Mutational analysis of a minibinder against a cyanobacterial SnoaL-like protein

The target is a SnoaL-like domain-containing protein from Cyanophyceae.

Target sequence: MSTISTQAIATLIANYFAATRAMDVEAWLETFAEDAIDYDPVGGAVLEGHTAIRQFFLSIAGMFETVGLTEEFVHIVDNEVAVKWTGRGIGKNGHEVIFEGIDIFEINAAGKIQTLRAYWNPEVAIAALQR

Starting minibinder sequence: SLKEEIKRALEELKELAKRAFPDFDEEAFVENFEDLLEAAGEDEEGIKEVYDYAESMLSFVRSYAKYLER

The two are predicted to dock like this:
């Protein structure tokens, strides 16, 4: 098993969040292993593999004119990463939506996200879009 | 028609969102989509945009509500 560097992990995480801000689903998916599991949000959806993860991204992006996540803190321990992020966007209803969450990533030896656990409350974002 | 498809999607979305989100505001939800449809008028591109928006939200809520039942 090869050791993935901390710098490679930091770059992967930066790419993940940059892809959300670019609303670029294929760049975002490239950060995930093909058999990755995305608990997003934890307690709600369990998304297995690229097909489900792509559909999730597209369903979120389709509710917004613009949207993106900004990582505020990134903490890397071995192959695991904890990130505090803020989401900001303009819904297709024209209103600003601000939300936040915490992601826990497990990175595999190939430098891809193997598991993501996203702690956020979608009701906050949905309520703002209902206005 | 596409407007009829939007209305069917909104009914399902409303019922799922009520179950998925304790603070769901059904009245605001209906008004938001009625306003979007009124703004689109008879513009086929505008109506399609409202449809895509409704379908995106329905797709998300279907996935989320499905896991709440398990």
């Amino acid at each position: 098993m090869s050791t993935i560097s901390t710098q490679a992990i930091a770059t992967l995480i930066a790419n993940y969040f940059a892809a959300t801000r670019a609303m670029d689903v294929e760049a975002w998916l490239e950060t995930f292993a093909e058999d990755a599991i995305d608990y997003d949000p934890v307690g709600g959806a369990v998304l297995e593999g690229h097909t489900a993860i792509r559909q999730f991204f597209l369903s979120i992006a389709g509710m917004f004119e613009t949207v993106g996540l900004t990582e505020e803190f990134v903490h890397i321990v071995d192959n695991e990463v904890a990130v505090k992020w803020t989401g900001r966007g303009i819904g297709k209803n024209g209103h600003e939506v601000i939300f936040e969450g915490i992601d826990i990533f497990e990175i595999n030896a190939a430098g891809k996200i193997q598991t993501l656990r996203a702690y956020w409350n979608p009701e906050v974002a949905i309520a703002a879009l209902q206005r | 028609s596409l407007k009829e498809e939007i209305k069917r999607a909104l009914e399902e979305l409303k019922e799922l969102a009520k179950r998925a989100f304790p603070d769901f505001d059904e009245e605001a939800f209906v008004e938001n989509f009625e306003d979007l449809l009124e703004a689109a008028g008879e513009d086929e591109e505008g109506i399609k945009e409202v449809y895509d928006y409704a379908e995106s939200m329905l797709s998300f809520v279907r996935s989320y509500a499905k896991y709440l039942e398990r």

All structures and binding effects described here are computed, not measured.

Predicted affinity for the target after F24W/S59A is reduced. In the starting design, which serves as the first template, binder loop residue Phe24 rests against target Gln130, while binder Ser59 in helix 3 grazes the target's own Ser59. The candidate has no reliable bound model, so crowding by the larger tryptophan is only a possible cause.

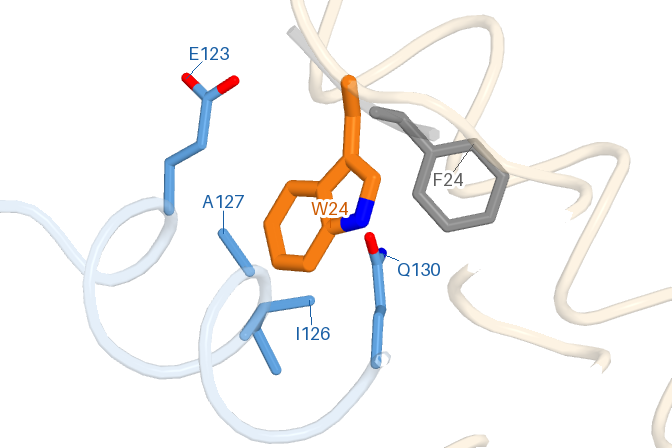
F24W overlaid on the template pose near target Glu123, Ile126 and Gln130, with the old side chain gray, the new one orange and target residues blue. Each close-up shows one of several predicted models, with close polar atoms joined by dashes; a bond that most other predictions lack is treated as absent in the text.

With Y53M/M57W, predicted binding weakens. In helix 3 of the template, Tyr53 lies against target Met63 and Lys92 and hydrogen-bonds to the backbone of target Leu129, while binder Met57 contacts target Met63 and Leu129. The candidate cannot be placed with confidence, but removing one ring and adding a larger one a turn away may spoil this fit.

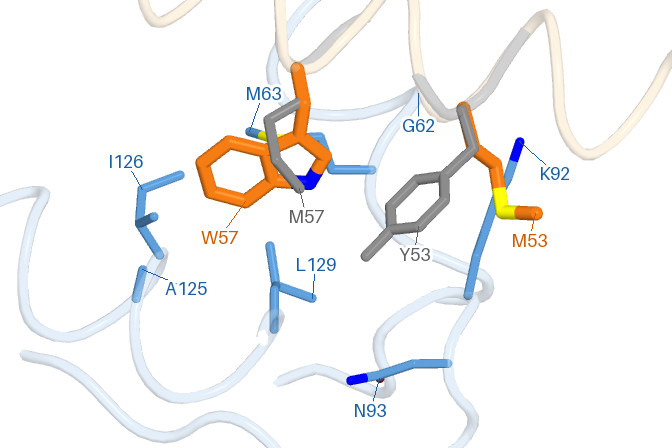
Y53M/M57W overlaid on the template pose near target Met63, Lys92 and Leu129.

In this binder, F21Q/L36A is predicted to reduce binding. Binder loop residue Phe21 covers target Pro122, Glu123 and Ile126, whereas Leu36 in binder helix 2 only brushes target Lys92. No dependable pose emerges. Polar glutamine is plausibly a poor partner for proline and isoleucine, although the two mutations are not separated.

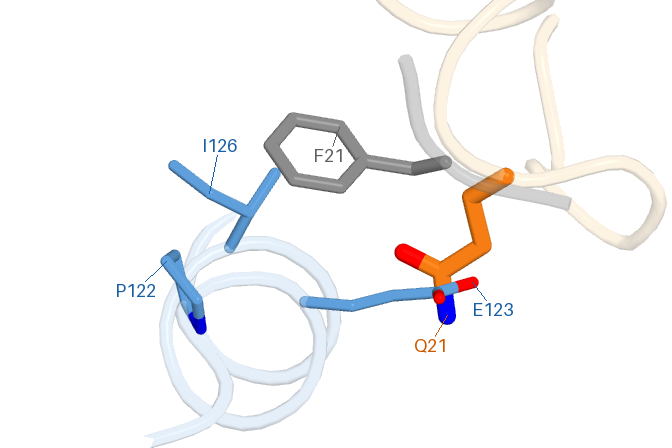
F21Q overlaid on the template pose near target Pro122, Glu123 and Ile126.

Computed affinity after Y53F alone is reduced. Phenylalanine keeps the ring but lacks the hydroxyl, the likely source of the template's hydrogen bond to the backbone of target Leu129. This template may depend on that bond, though the candidate's placement is too uncertain to confirm it.

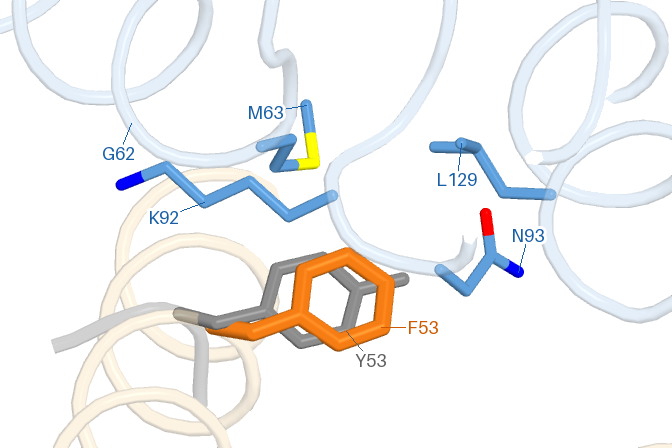
Y53F near target Met63, Lys92 and Leu129.

With N32E/L68K, predicted binding improves. Binder Asn32 in helix 2 lies against target Gln130, whereas Glu32 contacts and hydrogen-bonds to target Asn93. Binder residue 68 stays peripheral, near target Gly43 and now Gly44. Elsewhere, binder Tyr53 loses its bond to target Leu129, and binder Met57 and Phe60 lose contact with target Leu129 and Ile126, respectively. The longer reach of glutamate may outweigh these losses, but neither mutation is tested alone. This candidate becomes the template.

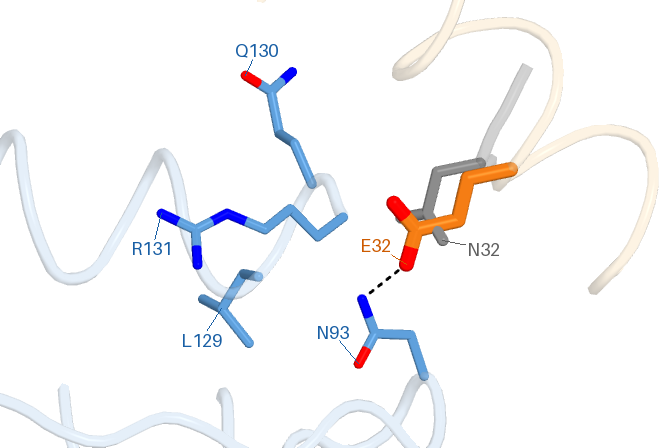
N32E near target Asn93 and Gln130.

In this binder, S56D/Y67R sharply reduces modelled binding. In helix 3 of the template, Ser56 sits against target Ser59 and Gly62, and Tyr67 lies along target Gly44, Ala45 and Val46, hydrogen-bonding to the Val46 backbone. The candidate has no well-defined pose. Both mutations put charges beside uncharged surfaces, which may offer little return for the water they displace.

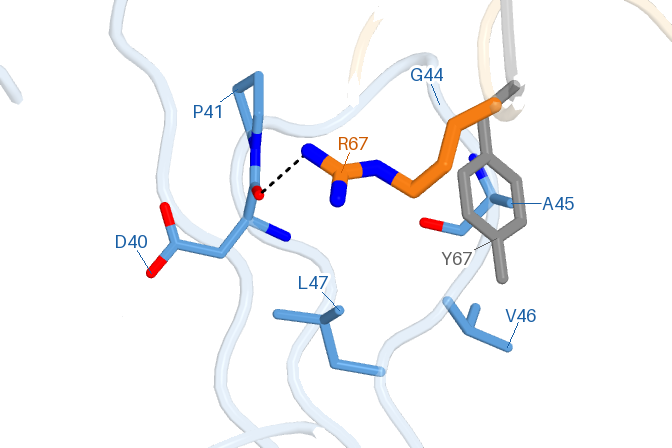
Y67R near target Gly44, Ala45 and Val46.

Predicted affinity after D25T/Y53F is essentially unchanged, and the template stays. Binder loop residue 25 trades a backbone hydrogen bond to target Gln130 for a glancing contact. Binder Phe53 keeps the tyrosine's contacts with target Met63, Lys92 and Asn93, and binder Leu36 now reaches Asn93 too. With the bond to target Leu129 already gone, the hydroxyl appears dispensable.

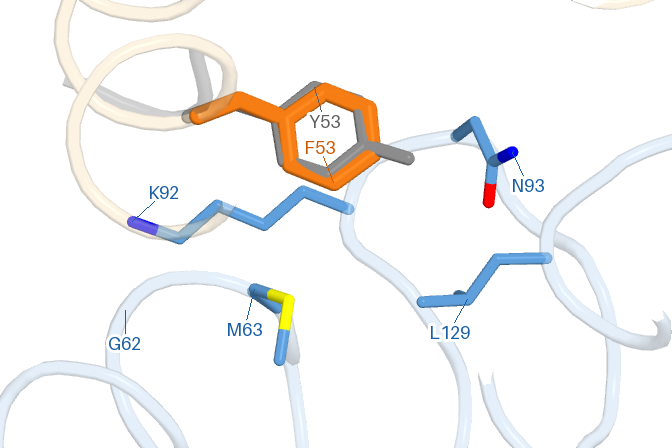
Y53F near target Met63, Lys92 and Asn93.

With Y53F/M57I, computed binding holds about steady, and neither mutation is kept. The binder's ring again retains its partners, and binder Leu36 again gains target Asn93. Binder Ile57 meets target Met63 as methionine does, suggesting that another nonpolar side chain of similar size can serve here.

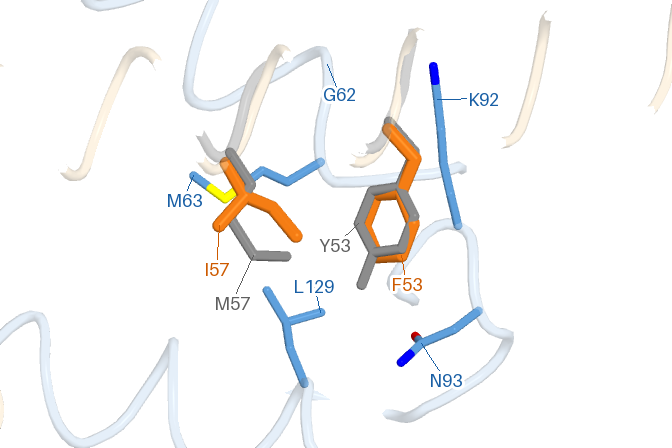
Y53F/M57I near target Met63, Lys92 and Asn93.

In this binder, D23N/M57Q is expected to reduce binding greatly. Neutralizing binder loop residue Asp23 should ease repulsion from nearby target Glu123, but glutamine at binder position 57 puts an amide where methionine meets the nonpolar target Met63. That mismatch is a plausible cause, although there is no trustworthy pose and either mutation could be responsible.

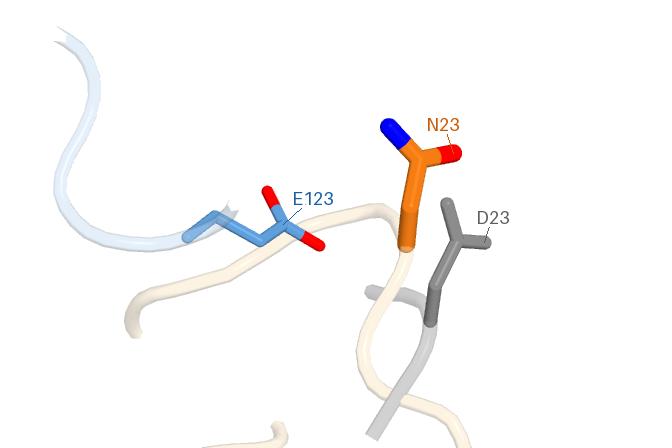
D23N near target Glu123.

Modelled affinity after E32W/Y67K is much reduced, and the candidate's position on the target is unresolved. Tryptophan removes the binder carboxylate at the hydrogen-bonded contact with target Asn93. Lysine, like arginine before it, brings a positive charge to the uncharged target stretch from Gly44 to Val46. Both changes could contribute.

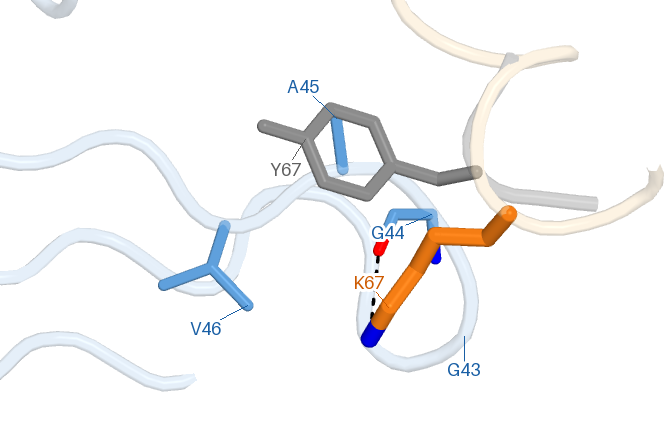
Y67K near target Gly44, Ala45 and Val46.

With S63I/Y67G, predicted binding improves greatly. In binder helix 3, Ser63 hardly reaches target Ala45, whereas Ile63 packs against target Phe56, a natural partner for a branched hydrocarbon. Binder Gly67 gives up the tyrosine's packing and its bond to target Val46, and only skims target Gly44 and Ala45. Binder Asp25 also loses its bond to target Gln130. The gain may reflect the new hydrophobic contact, more room beside the target loop, or both. This candidate becomes the template.

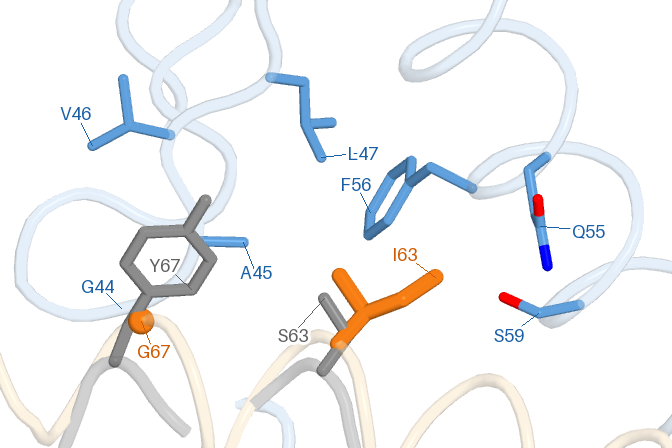
S63I/Y67G near target Gly44, Ala45, Val46 and Phe56.

In this binder, F24L/G67T strongly reduces predicted binding. Binder residue 24 shifts from target Gln130 to Ile126 and Ala127, and binder Thr67 presses against target Gly44 and Ala45. Binder Asp25, Phe29 and Met57 gain contacts, but binder Phe60 loses target Trp120 and binder Tyr64 loses target Gly44. The added contacts may come at the cost of seating these helix 3 rings well.

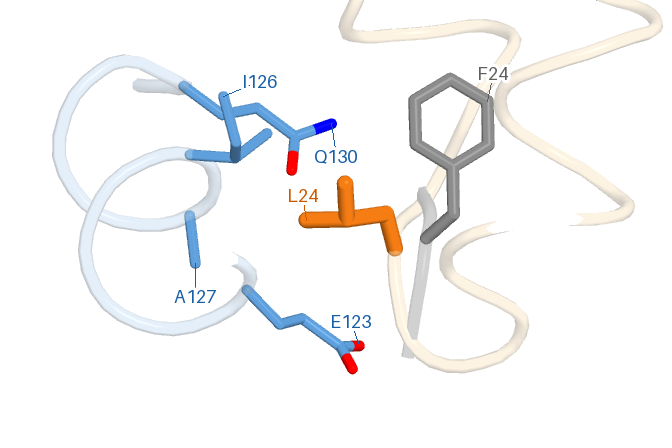
F24L near target Ile126, Ala127 and Gln130.

Computed affinity after G67N is greatly reduced. Binder Asn67 settles against target Ala45, a contact that does not itself explain the loss. Taken with the threonine candidate, this single mutation suggests that a polar side chain is hard to accommodate so close to the target loop.

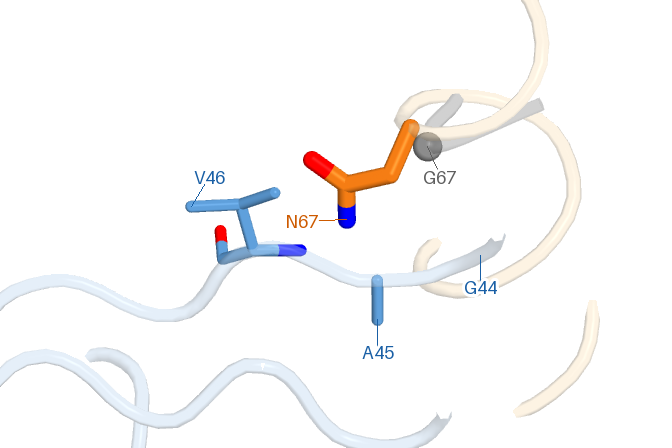
G67N near target Gly44, Ala45 and Val46.

With Y53F on the current template, predicted binding improves. Binder Phe53 keeps the contacts with target Met63, Lys92 and Asn93 while giving up a hydrogen bond that Tyr53 now makes to Asn93. The contacts do not account for the gain, though that bond may not repay the cost of partly burying a hydroxyl. A mutation that is unfavorable in the starting design thus joins the template.

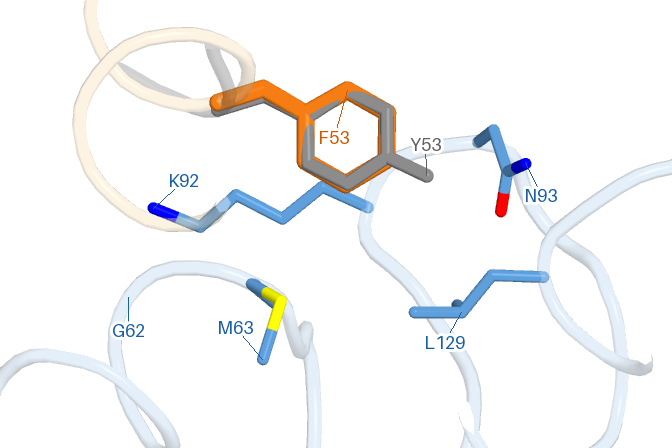
Y53F near target Met63, Lys92 and Asn93.

In this binder, F53L is predicted to reduce binding. Leucine touches the same target residues, but binder Glu32 loses its packing against target Asn93, and binder Glu49 comes near the like charge of target Glu65. A broad, flat ring probably fills this site better and may help position its neighbors.

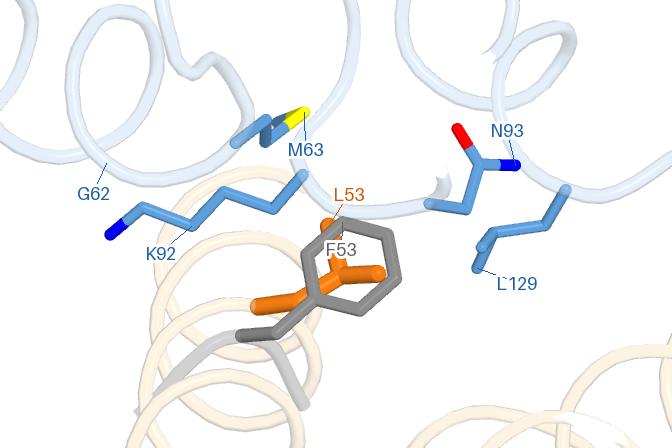
F53L near target Met63, Lys92 and Asn93.

Expected affinity after D23P/F24L is reduced. Binder Pro23 rests on target Glu123 without charge repulsion but loses the template's backbone hydrogen bond to it, perhaps because proline has no amide hydrogen. Binder residue 24 remains marginal. Binder Asp25 regains target Gln130, and binder Phe60 exchanges target Trp120 for Ile126, while binder Glu32 and Leu36 lose their links to target His95 and Asn93, respectively. Altering this loop appears to disturb distant contacts.

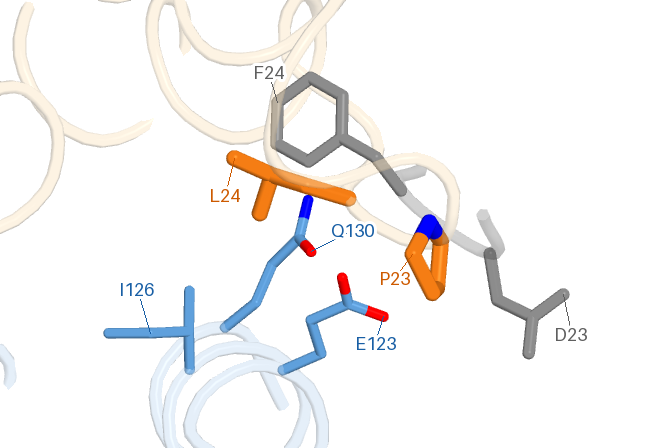
D23P/F24L near target Glu123, Ile126 and Gln130.

With S59R/K68N, modelled binding weakens sharply. Binder Arg59 lies against target Ser59, which the original serine scarcely reaches, and binder Asn68 stays at the fringe of target Gly43 and Gly44. Binder Glu32 and Phe60 gain contacts with target Gln130 and Ile126, respectively, so the contacts leave the loss unexplained.

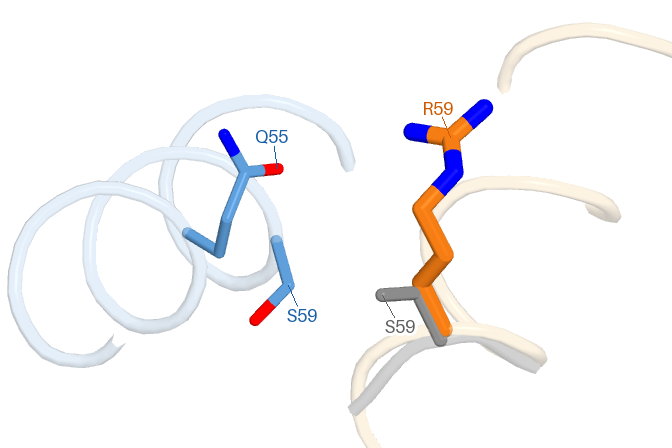
S59R near target Gln55 and Ser59.

The best design overall carries N32E/Y53F/S63I/Y67G/L68K. It has a confidently modelled interface and is predicted to bind far better than the starting design.

Final sequence: SLKEEIKRALEELKELAKRAFPDFDEEAFVEEFEDLLEAAGEDEEGIKEVYDFAESMLSFVRIYAKGKER

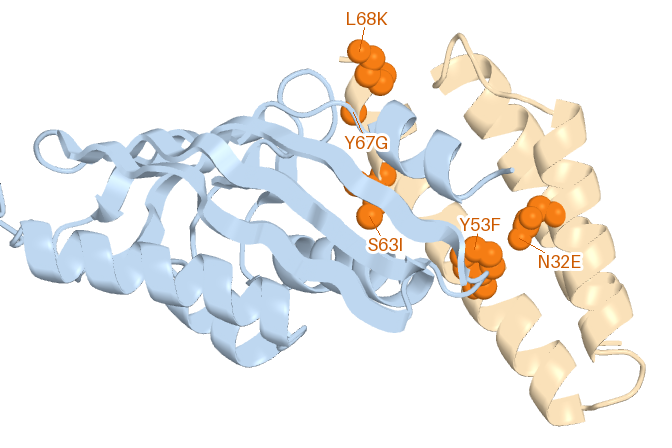
The final complex, with the target pale blue, the binder pale orange and side chains that differ from the start as orange spheres.

The predictions favor a hydrophobic face on binder helix 3. Phe60 is central, against target Phe56, Ile60, Met63, Trp120 and Pro122. Around it, binder Ile63 meets target Phe56, binder Tyr64 meets target Pro41, Gly44 and Pro122, and a medium-sized nonpolar residue at binder position 57 meets target Met63. Binder position 53 does best with an aromatic ring, phenylalanine in the final context, and positions 56 and 67 stay small, as serine and glycine. On the flanks, the binder uses Phe21 against target Pro122, Glu123 and Ile126, the Asp23 backbone against target Glu123, Phe29 against target Gln130, and Leu36 against target Asn93, with Glu32 hydrogen-bonding to target Asn93 and His95.

The predictions most clearly disfavor asparagine at binder position 67 and leucine at 53. Paired mutations also argue, less directly, against threonine at 67, charges at 56, 59 or 67, glutamine at 21 or 57, tryptophan at 32 or 57, and replacing binder Asp23 or Phe24. Against this target, additional contacts alone do not ensure stronger predicted binding.